# Side-chain swaps in a minibinder against a Brevibacillus CARDB domain-containing protein

The target was a CARDB domain-containing protein from Brevibacillus.

Target sequence: MSERKHRTQIVRTTGILQNNLGVALTAHLDLVNLNNDPVEVRVQVLNWGNAVTQTNPVSTLLDITQTLLGNTRMAFNATVPASFHYEVRLSVGCNNDSEGDNVLLTTYGRTAVGGGQVVGLSVLDSQFQTVTVESCF

Starting binder: GAAALLETIEGFFQEMAADFRQPVRLAAAYGVNVRRPDRHVRRYERRGRRAYRRGTLTLAQFDRFQRRFYRLLQRAFRDYARRN

Folding the sequences together gives this model.
């Protein structure tokens, strides 16, 4: 058995974003699985509060684990507090490394009126910072 | 005014319902038993419509619905995986 084999997990993060002046009502997460097979993902929106210095998030705004079918787009939304800092994370389940590379996430801040996109809170998949960990969810 | 804001929130609920019906259909086509998440979407639409008529529709209701919907859908996928 391959018990000596390290399992890795692709974790991507926006880093810290600020919902300045409450211009966004929600953080909208557009996720696509470009693999042919289903992939299990975890999406998180973490509330980092409004203090100048903060240890650990003050709360979790969204934490969903979901199977995405192959070649399927799926959207998620989290209400974000006005003027608070937040962070969006994507974790892909422990499978072959290439499966994580083929799961893309773009996030936008969205307004209440018609769900308009807030450009200052838009993070494209290529702008996420990638972290690899030795264990997975 | 208030009517315009409520119509905007209703637009979110309608968009959300469309956003969740398609994942339910796709999971069902894949072979997943979607009875519970499908019922949840239908129940939520009825409750959202009622809340809209009463002027009590909120984003907190949306957040709770979404969290429960995805929990039910993922459980259905995991049950499918155990069976297959």
């Amino acid at each position: 058995m391959s018990e000596r084999k390290h399992r890795t997990q692709i974790v991507r993060t926006t880093g810290i974003l600020q919902n300045n002046l409450g211009v966004a009502l929600t953080a909208h997460l557009d996720l696509v699985n470009l693999n042919n097979d289903p992939v299990e993902v975890r999406v998180q929106v973490l509330n980092w509060g409004n203090a100048v210095t903060q240890t650990n998030p003050v709360s979790t705004l969204l934490d969903i684990t979901q199977t995405l079918l192959g070649n399927t787009r799926m959207a998620f939304n989290a209400t974000v507090p006005a003027s608070f800092h937040y962070e969006v994370r994507l974790s892909v389940g422990c499978n072959n490394d290439s499966e994580g590379d083929n799961v893309l996430l773009t996030t936008y801040g969205r307004t209440a009126v018609g769900g308009g996109q807030v450009v200052g809170l838009s993070v494209l998949d290529s702008q996420f910072q990638t972290v690899t960990v030795e264990s997975c969810f | 005014g208030a009517a315009a804001l409520l119509e905007t929130i209703e637009g979110f609920f309608q968009e959300m319902a469309a956003d969740f019906r398609q994942p339910v259909r796709l999971a069902a086509a894949y072979g997943v038993n979607v009875r519970r998440p499908d019922r949840h979407v239908r129940r939520y639409e009825r409750r959202g419509r009622r809340a809209y008529r009463r002027g009590t529709l909120t984003l907190a209701q949306f957040d709770r619905f979404q969290r429960r919907f995805y929990r039910l859908l993922q459980r259905a996928f995991r049950d499918y995986a155990r069976r297959n």

All structures and outcomes described here were computed, and none was measured by experiment.

## Round 1: T58S/R67Q/A81F

With T58S/R67Q/A81F, predicted binding improved, and the variant became the running best. In the binder's third helix, A81 had made no lasting target contact, whereas the larger F81 lay against target P38 and T67. Q67 only grazed target L61, and loop position 58 stayed out of contact. The added aromatic surface was the likeliest contributor, although the swaps were tested together.

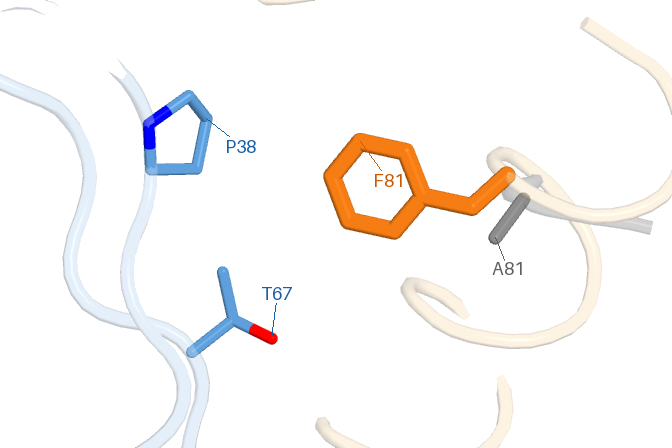
A81F beside target P38 and T67, with the old side chain in gray, the new one in orange and target residues in blue. In every panel, a dashed line is a polar contact in that particular model; only those that persist from model to model count as bonds in the text.

## Round 2: T8M/F12I/L73I

T8M/F12I/L73I ranked far lower and was discarded. In the first helix, T8 had rested against target L25 and A112, and F12 against target T26; in the third, L73 had met target Q66. The variant could not be placed reliably on the target. All the new side chains were hydrophobic, so shape may have mattered, but no single swap could be blamed.

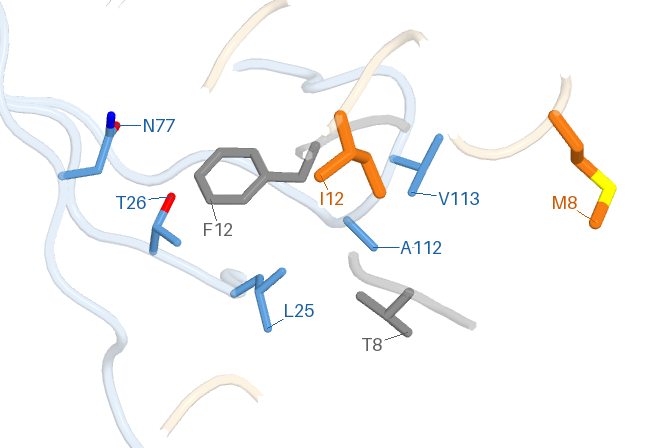
T8M and F12I overlaid on the earlier design's pose, near target L25, T26, N77, A112 and V113.

## Round 3: F77N

F77N alone made the binder far less likely to bind, by the model. The third-helix phenylalanine had covered target T67 and L69, and with asparagine no dependable arrangement of the complex emerged. A small polar amide presumably could not replace the ring over the threonine methyl group and the leucine. F77 was retained.

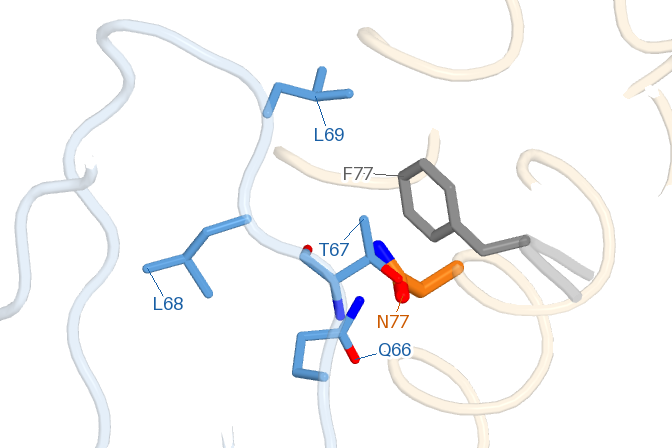
F77N overlaid on the earlier design's pose, near target Q66, T67, L68 and L69.

## Round 4: P23N

Predicted affinity was much higher with P23N, which was carried forward. The proline had leaned on target M74, while asparagine only brushed it, so local contact did not explain the gain. Further away, binder T8 acquired a hydrogen bond to the backbone of target G114. Because proline lacks a backbone amide hydrogen and strains helices, its removal may have let the first helix settle better against the target.

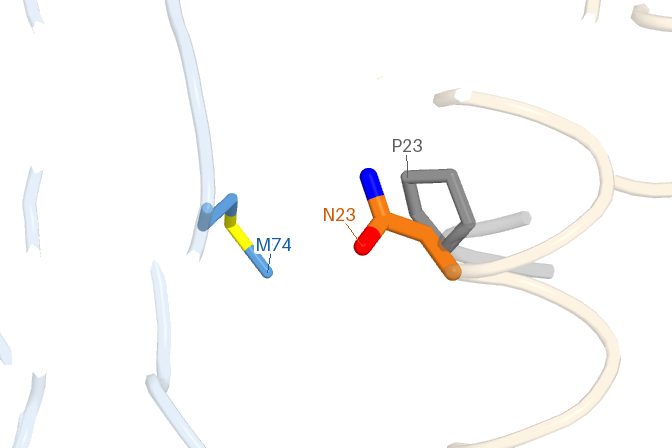
P23N beside target M74.

## Round 5: Y70T/Q74H/R78Y

Y70T/Q74H/R78Y sharply reduced predicted binding and was not kept. These positions lined one face of the third helix. Y70 had nestled among target I64, Q66, M74 and F76 and hydrogen-bonded to the backbone of target A75. Q74 had hydrogen-bonded to target E40, Q66 and T67, and R78 had formed a salt bridge with that glutamate. The variant's placement was uncertain, plausibly because it surrendered aromatic bulk, an amide and a complementary charge at once.

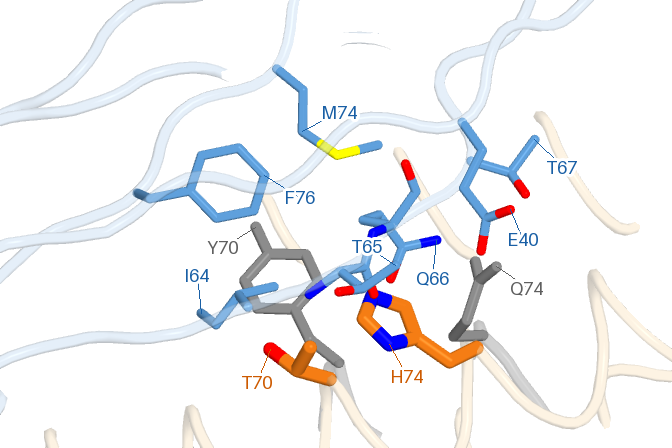
Q74H and Y70T overlaid on the earlier design's pose, near target E40, I64, T65, Q66, T67, M74 and F76.

## Round 6: E15V/Q74N/R78E

The combination E15V/Q74N/R78E was predicted to destabilize the complex greatly and was dropped. Valine abolished the salt bridge between first-helix E15 and target R110. N74, shorter than glutamine, still touched target Q66 but lost the hydrogen bonds, and E78 put a negative charge beside target E40. Binder F12 also shifted from target L25, R110 and G115 toward target N77. Lost polar pairing and charge repulsion probably acted together.

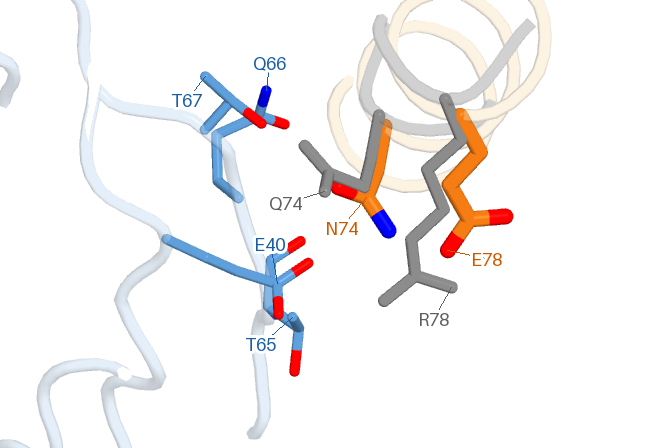
Q74N and R78E near target E40, T65, Q66 and T67.

## Round 7: D38E/V41I/F62L/Y80W

D38E/V41I/F62L/Y80W ranked higher and replaced the running best. Positions 38 and 41 lay in the second helix, and 62 and 80 in the third. None held a persistent target contact immediately before or after the swaps, so contacts offered no explanation. Better helix formation or packing within the binder was one possibility.

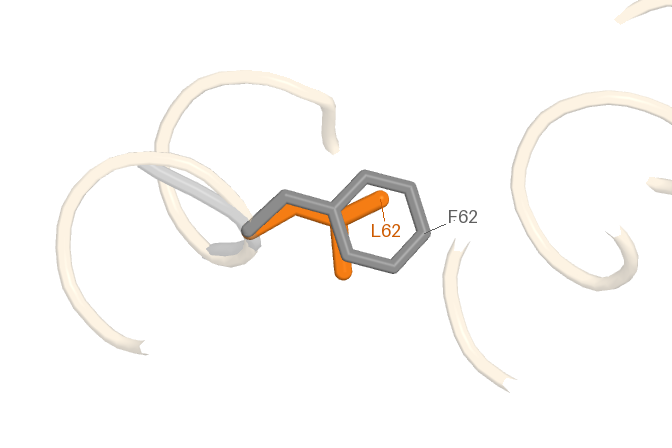
F62L, with no target residue close enough to be drawn.

## Round 8: Q67R

Q67R left predicted binding essentially unchanged, and Q67 stayed. Neither side chain engaged the target consistently from this third-helix position. Since the swap restored the starting residue, it suggested that R67Q had contributed little in round 1.

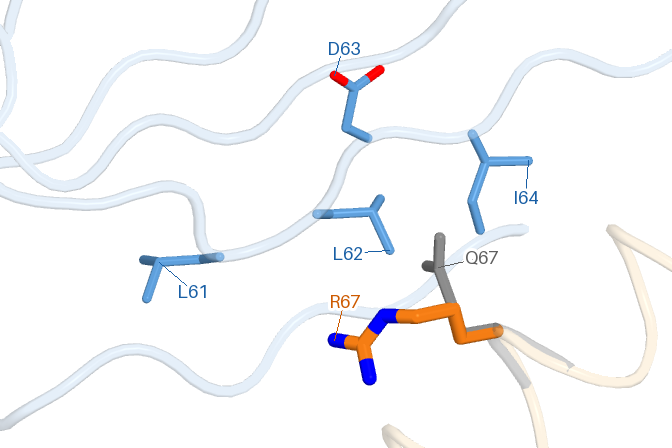
Q67R near target L61, L62, D63 and I64.

## Round 9: L5I

Predicted affinity was about the same with L5I, and the running best stood. Near the start of the first helix, leucine had sat against target L25; isoleucine made only glancing contact with target L25 and A112. This edge of the interface appeared to tolerate either aliphatic shape.

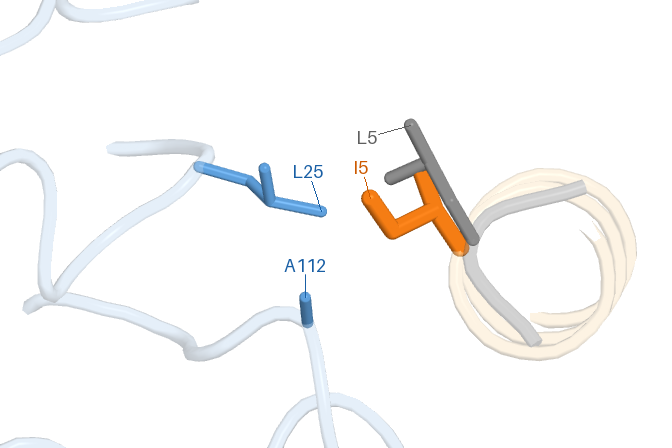
L5I beside target L25 and A112.

## Round 10: T8V/N23Q/F77L

T8V/N23Q/F77L lowered predicted affinity and was set aside. V8 stayed against target A112 and G114 but, lacking a hydroxyl, lost threonine's hydrogen bonds to their backbone. Q23 touched target M74, as N23 did by then. L77 merely skimmed target Q66, T67 and L69, and binder Y70, L73 and Q74 lost contact with target M74, Q66 and T65, respectively. Either the missing hydroxyl or the missing ring could have caused the decline.

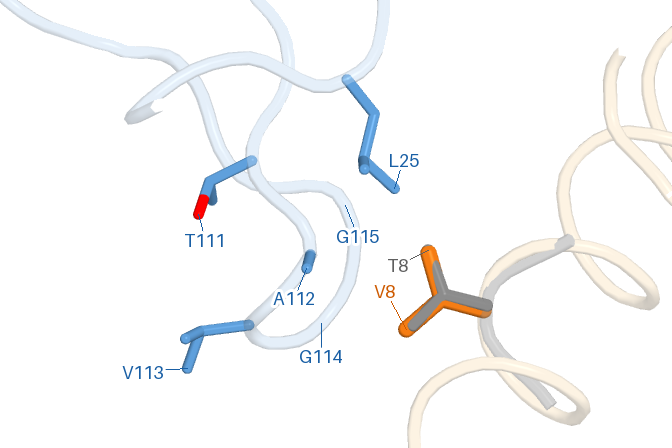
T8V near target L25, T111, A112, V113, G114 and G115.

## Round 11: F12Y

By the model, F12Y made the binder less likely to bind, so phenylalanine remained. F12 had fitted among target L25, T26, R110 and G115. Tyrosine added a hydrogen bond to the backbone of target T111 but lost contact with target G115, while binder T8 no longer nestled against target G114. Accommodating the hydroxyl apparently cost more in fit than the new bond returned.

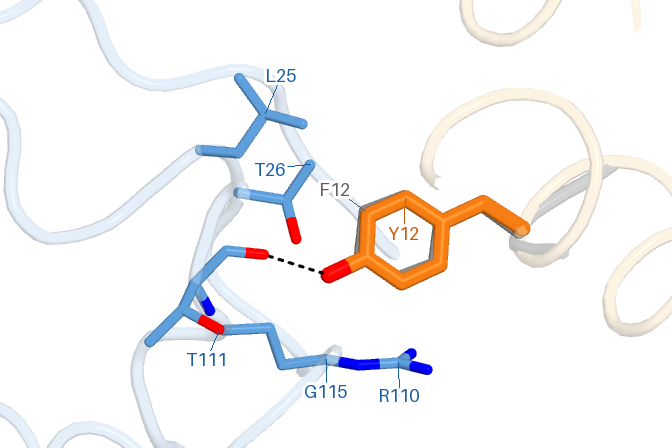
F12Y among target L25, T26, R110, T111 and G115.

## Round 12: L59F

Predicted binding was reduced by L59F, which was not adopted. At the start of the third helix, L59 had touched target L25 and T79, and phenylalanine additionally reached target T26. However, binder L5 lost target L25, and binder T8 lost both its packing and its hydrogen bond with target G114. The larger ring may have crowded the first helix away from its site.

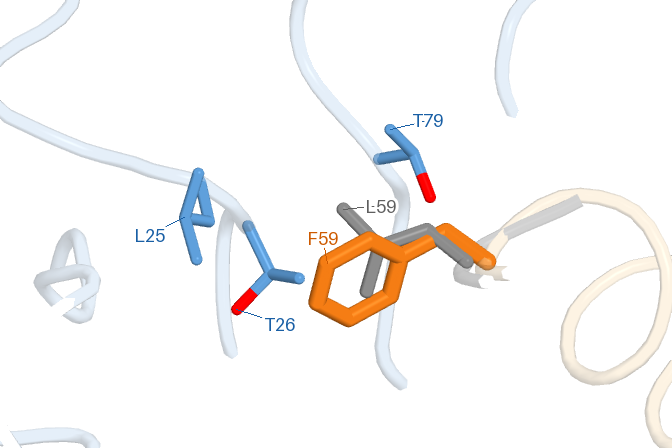
L59F beside target L25, T26 and T79.

## Round 13: F12D/R78Y/F81S

F12D/R78Y/F81S ranked far below the running best and was abandoned. D12 formed a salt bridge with target R110 but gave up the ring's packing, and binder T8 fitted less closely against target G114. Y78 lost the salt bridge to target E40, and S81 no longer reached target P38 or T67. The new ion pair seemingly could not offset losses at both ends of the interface.

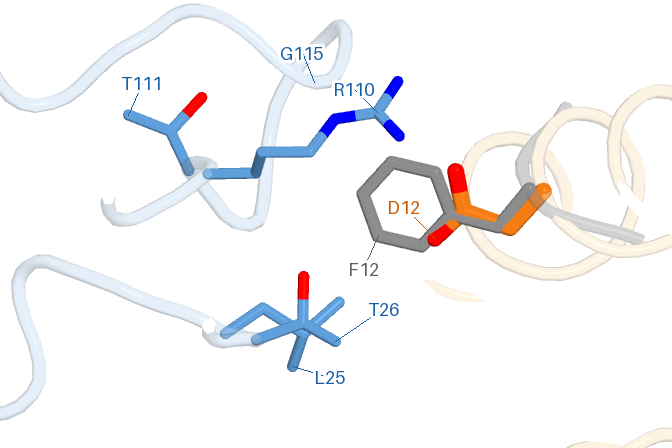
F12D among target L25, T26, R110, T111 and G115.

## Round 14: Q74V

The single swap Q74V was predicted to destabilize the complex, and glutamine was kept. Valine still touched target Q66 but no longer met target T65, and it could not reproduce the hydrogen bonds to target E40, Q66 and T67. Binder Y70 gained a backbone hydrogen bond to target Q66, evidently too little to compensate. This polar patch appeared to need glutamine's reach and its ability to both donate and accept hydrogen bonds.

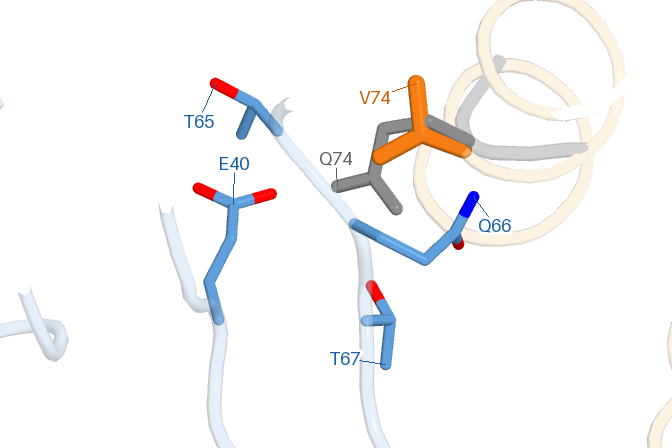
Q74V near target E40, T65, Q66 and T67.

## Round 15: F12K

With F12K, predicted affinity was lower, and the running best was unaltered. Lysine touched and hydrogen-bonded to target T26, but it left target L25 and G115 and brought a positive charge near target R110. Binder T8 lost its hold on target G114, and binder Y70 its contact with target M74. Repulsion may have contributed, but poorer packing was the feature shared with the tyrosine and aspartate variants.

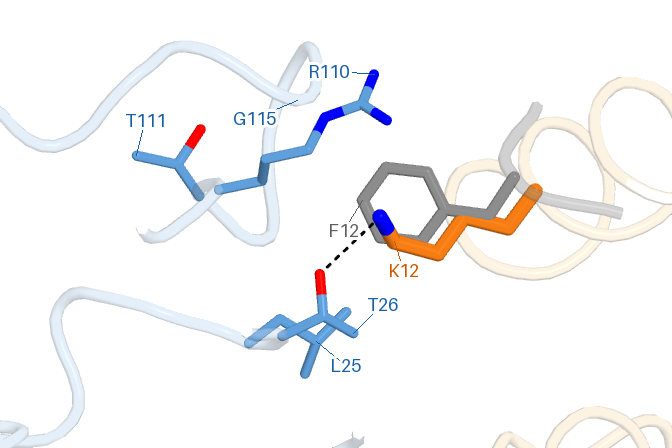
F12K among target L25, T26, R110, T111 and G115.

## Round 16: E15D/L26W/Q67E/Y70M

Predicted binding fell steeply with E15D/L26W/Q67E/Y70M, which was rejected. The variant's position on the target was unresolved, leaving only the old contacts as a guide. Aspartate shortened the side chain that had paired with target R110, and tryptophan added bulk where first-helix L26 had lightly touched target L69 and T72. Methionine removed Y70's ring and hydroxyl, while Q67 had been out of contact. The individual effects could not be separated.

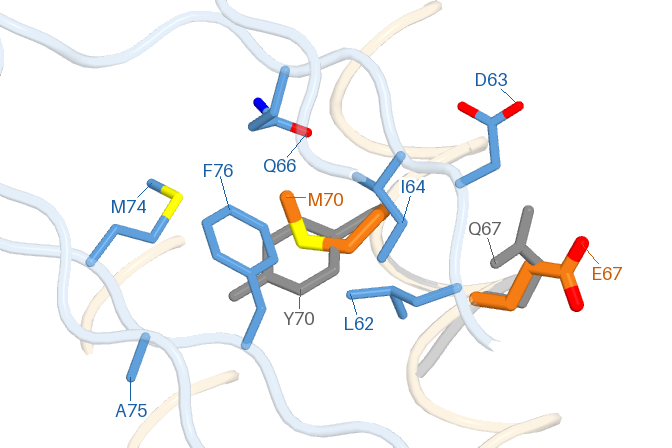
Y70M and Q67E overlaid on the earlier design's pose, near target L62, D63, I64, Q66, M74, A75 and F76.

## Round 17: A4I/F12G/Y70N

A4I/F12G/Y70N was far less likely to bind, by the model, and went no further. First-helix A4 had only just reached target A112, whereas F12 and Y70 had been extensively engaged. No trustworthy bound structure resulted. Removing both rings probably left their sites unfilled, and glycine may also have loosened the first helix.

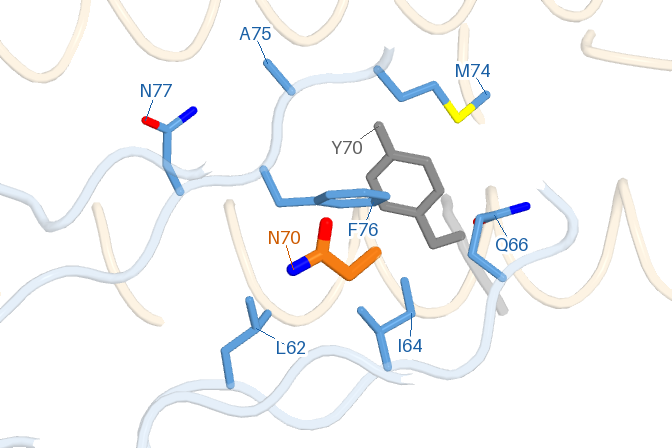
Y70N near target L62, I64, Q66, M74, A75, F76 and N77.

## Round 18: F12T/Q66Y/Q67M

F12T/Q66Y/Q67M gave much lower predicted affinity and was not retained. Binder Q66, in the third helix, had lain against target I64 and hydrogen-bonded to the backbone of target N77; binder Q67 had no regular partner. The variant lacked a well-defined placement. Threonine was probably too small for F12's site, and tyrosine may have fitted poorly in place of the amide, though neither effect was isolated.

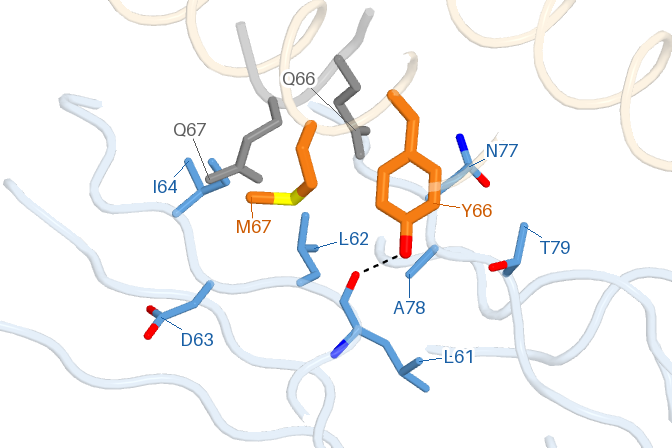
Q66Y and Q67M near target L61, L62, D63, I64, N77, A78 and T79.

## The final design and what the predictions favored

The best design overall was that of round 7, carrying P23N/D38E/V41I/T58S/F62L/R67Q/Y80W/A81F. It ranked far higher than the starting binder, and its interface was predicted with confidence.

Final binder: GAAALLETIEGFFQEMAADFRQNVRLAAAYGVNVRRPERHIRRYERRGRRAYRRGTLSLAQLDRFQQRFYRLLQRAFRDWFRRN

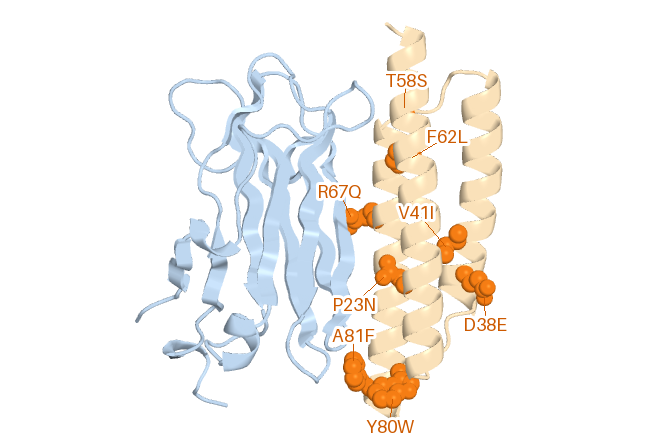
The whole final complex, with the target in pale blue, the binder in pale orange and side chains that differ from the start as orange spheres.

The predictions favored an interface carried by the binder's first and third helices. On the first, they preferred phenylalanine at 12, between target L25, T26, R110 and G115, and asparagine over proline at 23. With less direct evidence, they supported a small hydroxyl side chain at 8 for the target's A112–G114 backbone and glutamate at 15 opposite target R110. Position 5 accepted leucine or isoleucine.

On the third helix, single swaps supported leucine at 59 beside target L25 and T79, glutamine at 74 for target E40, Q66 and T67, and phenylalanine at 77 over target T67 and L69. Combined swaps were consistent with glutamine at 66, tyrosine at 70 among target I64, M74 and F76, arginine at 78 opposite target E40, and phenylalanine at 81 against target P38 and T67.

The predictions disfavored shrinking these aromatic side chains, adding bulk at 59, removing the amide at 74, and placing like charges beside target E40 or R110. They also argued against buying a new hydrogen bond or salt bridge at position 12 at the expense of the phenylalanine's close fit.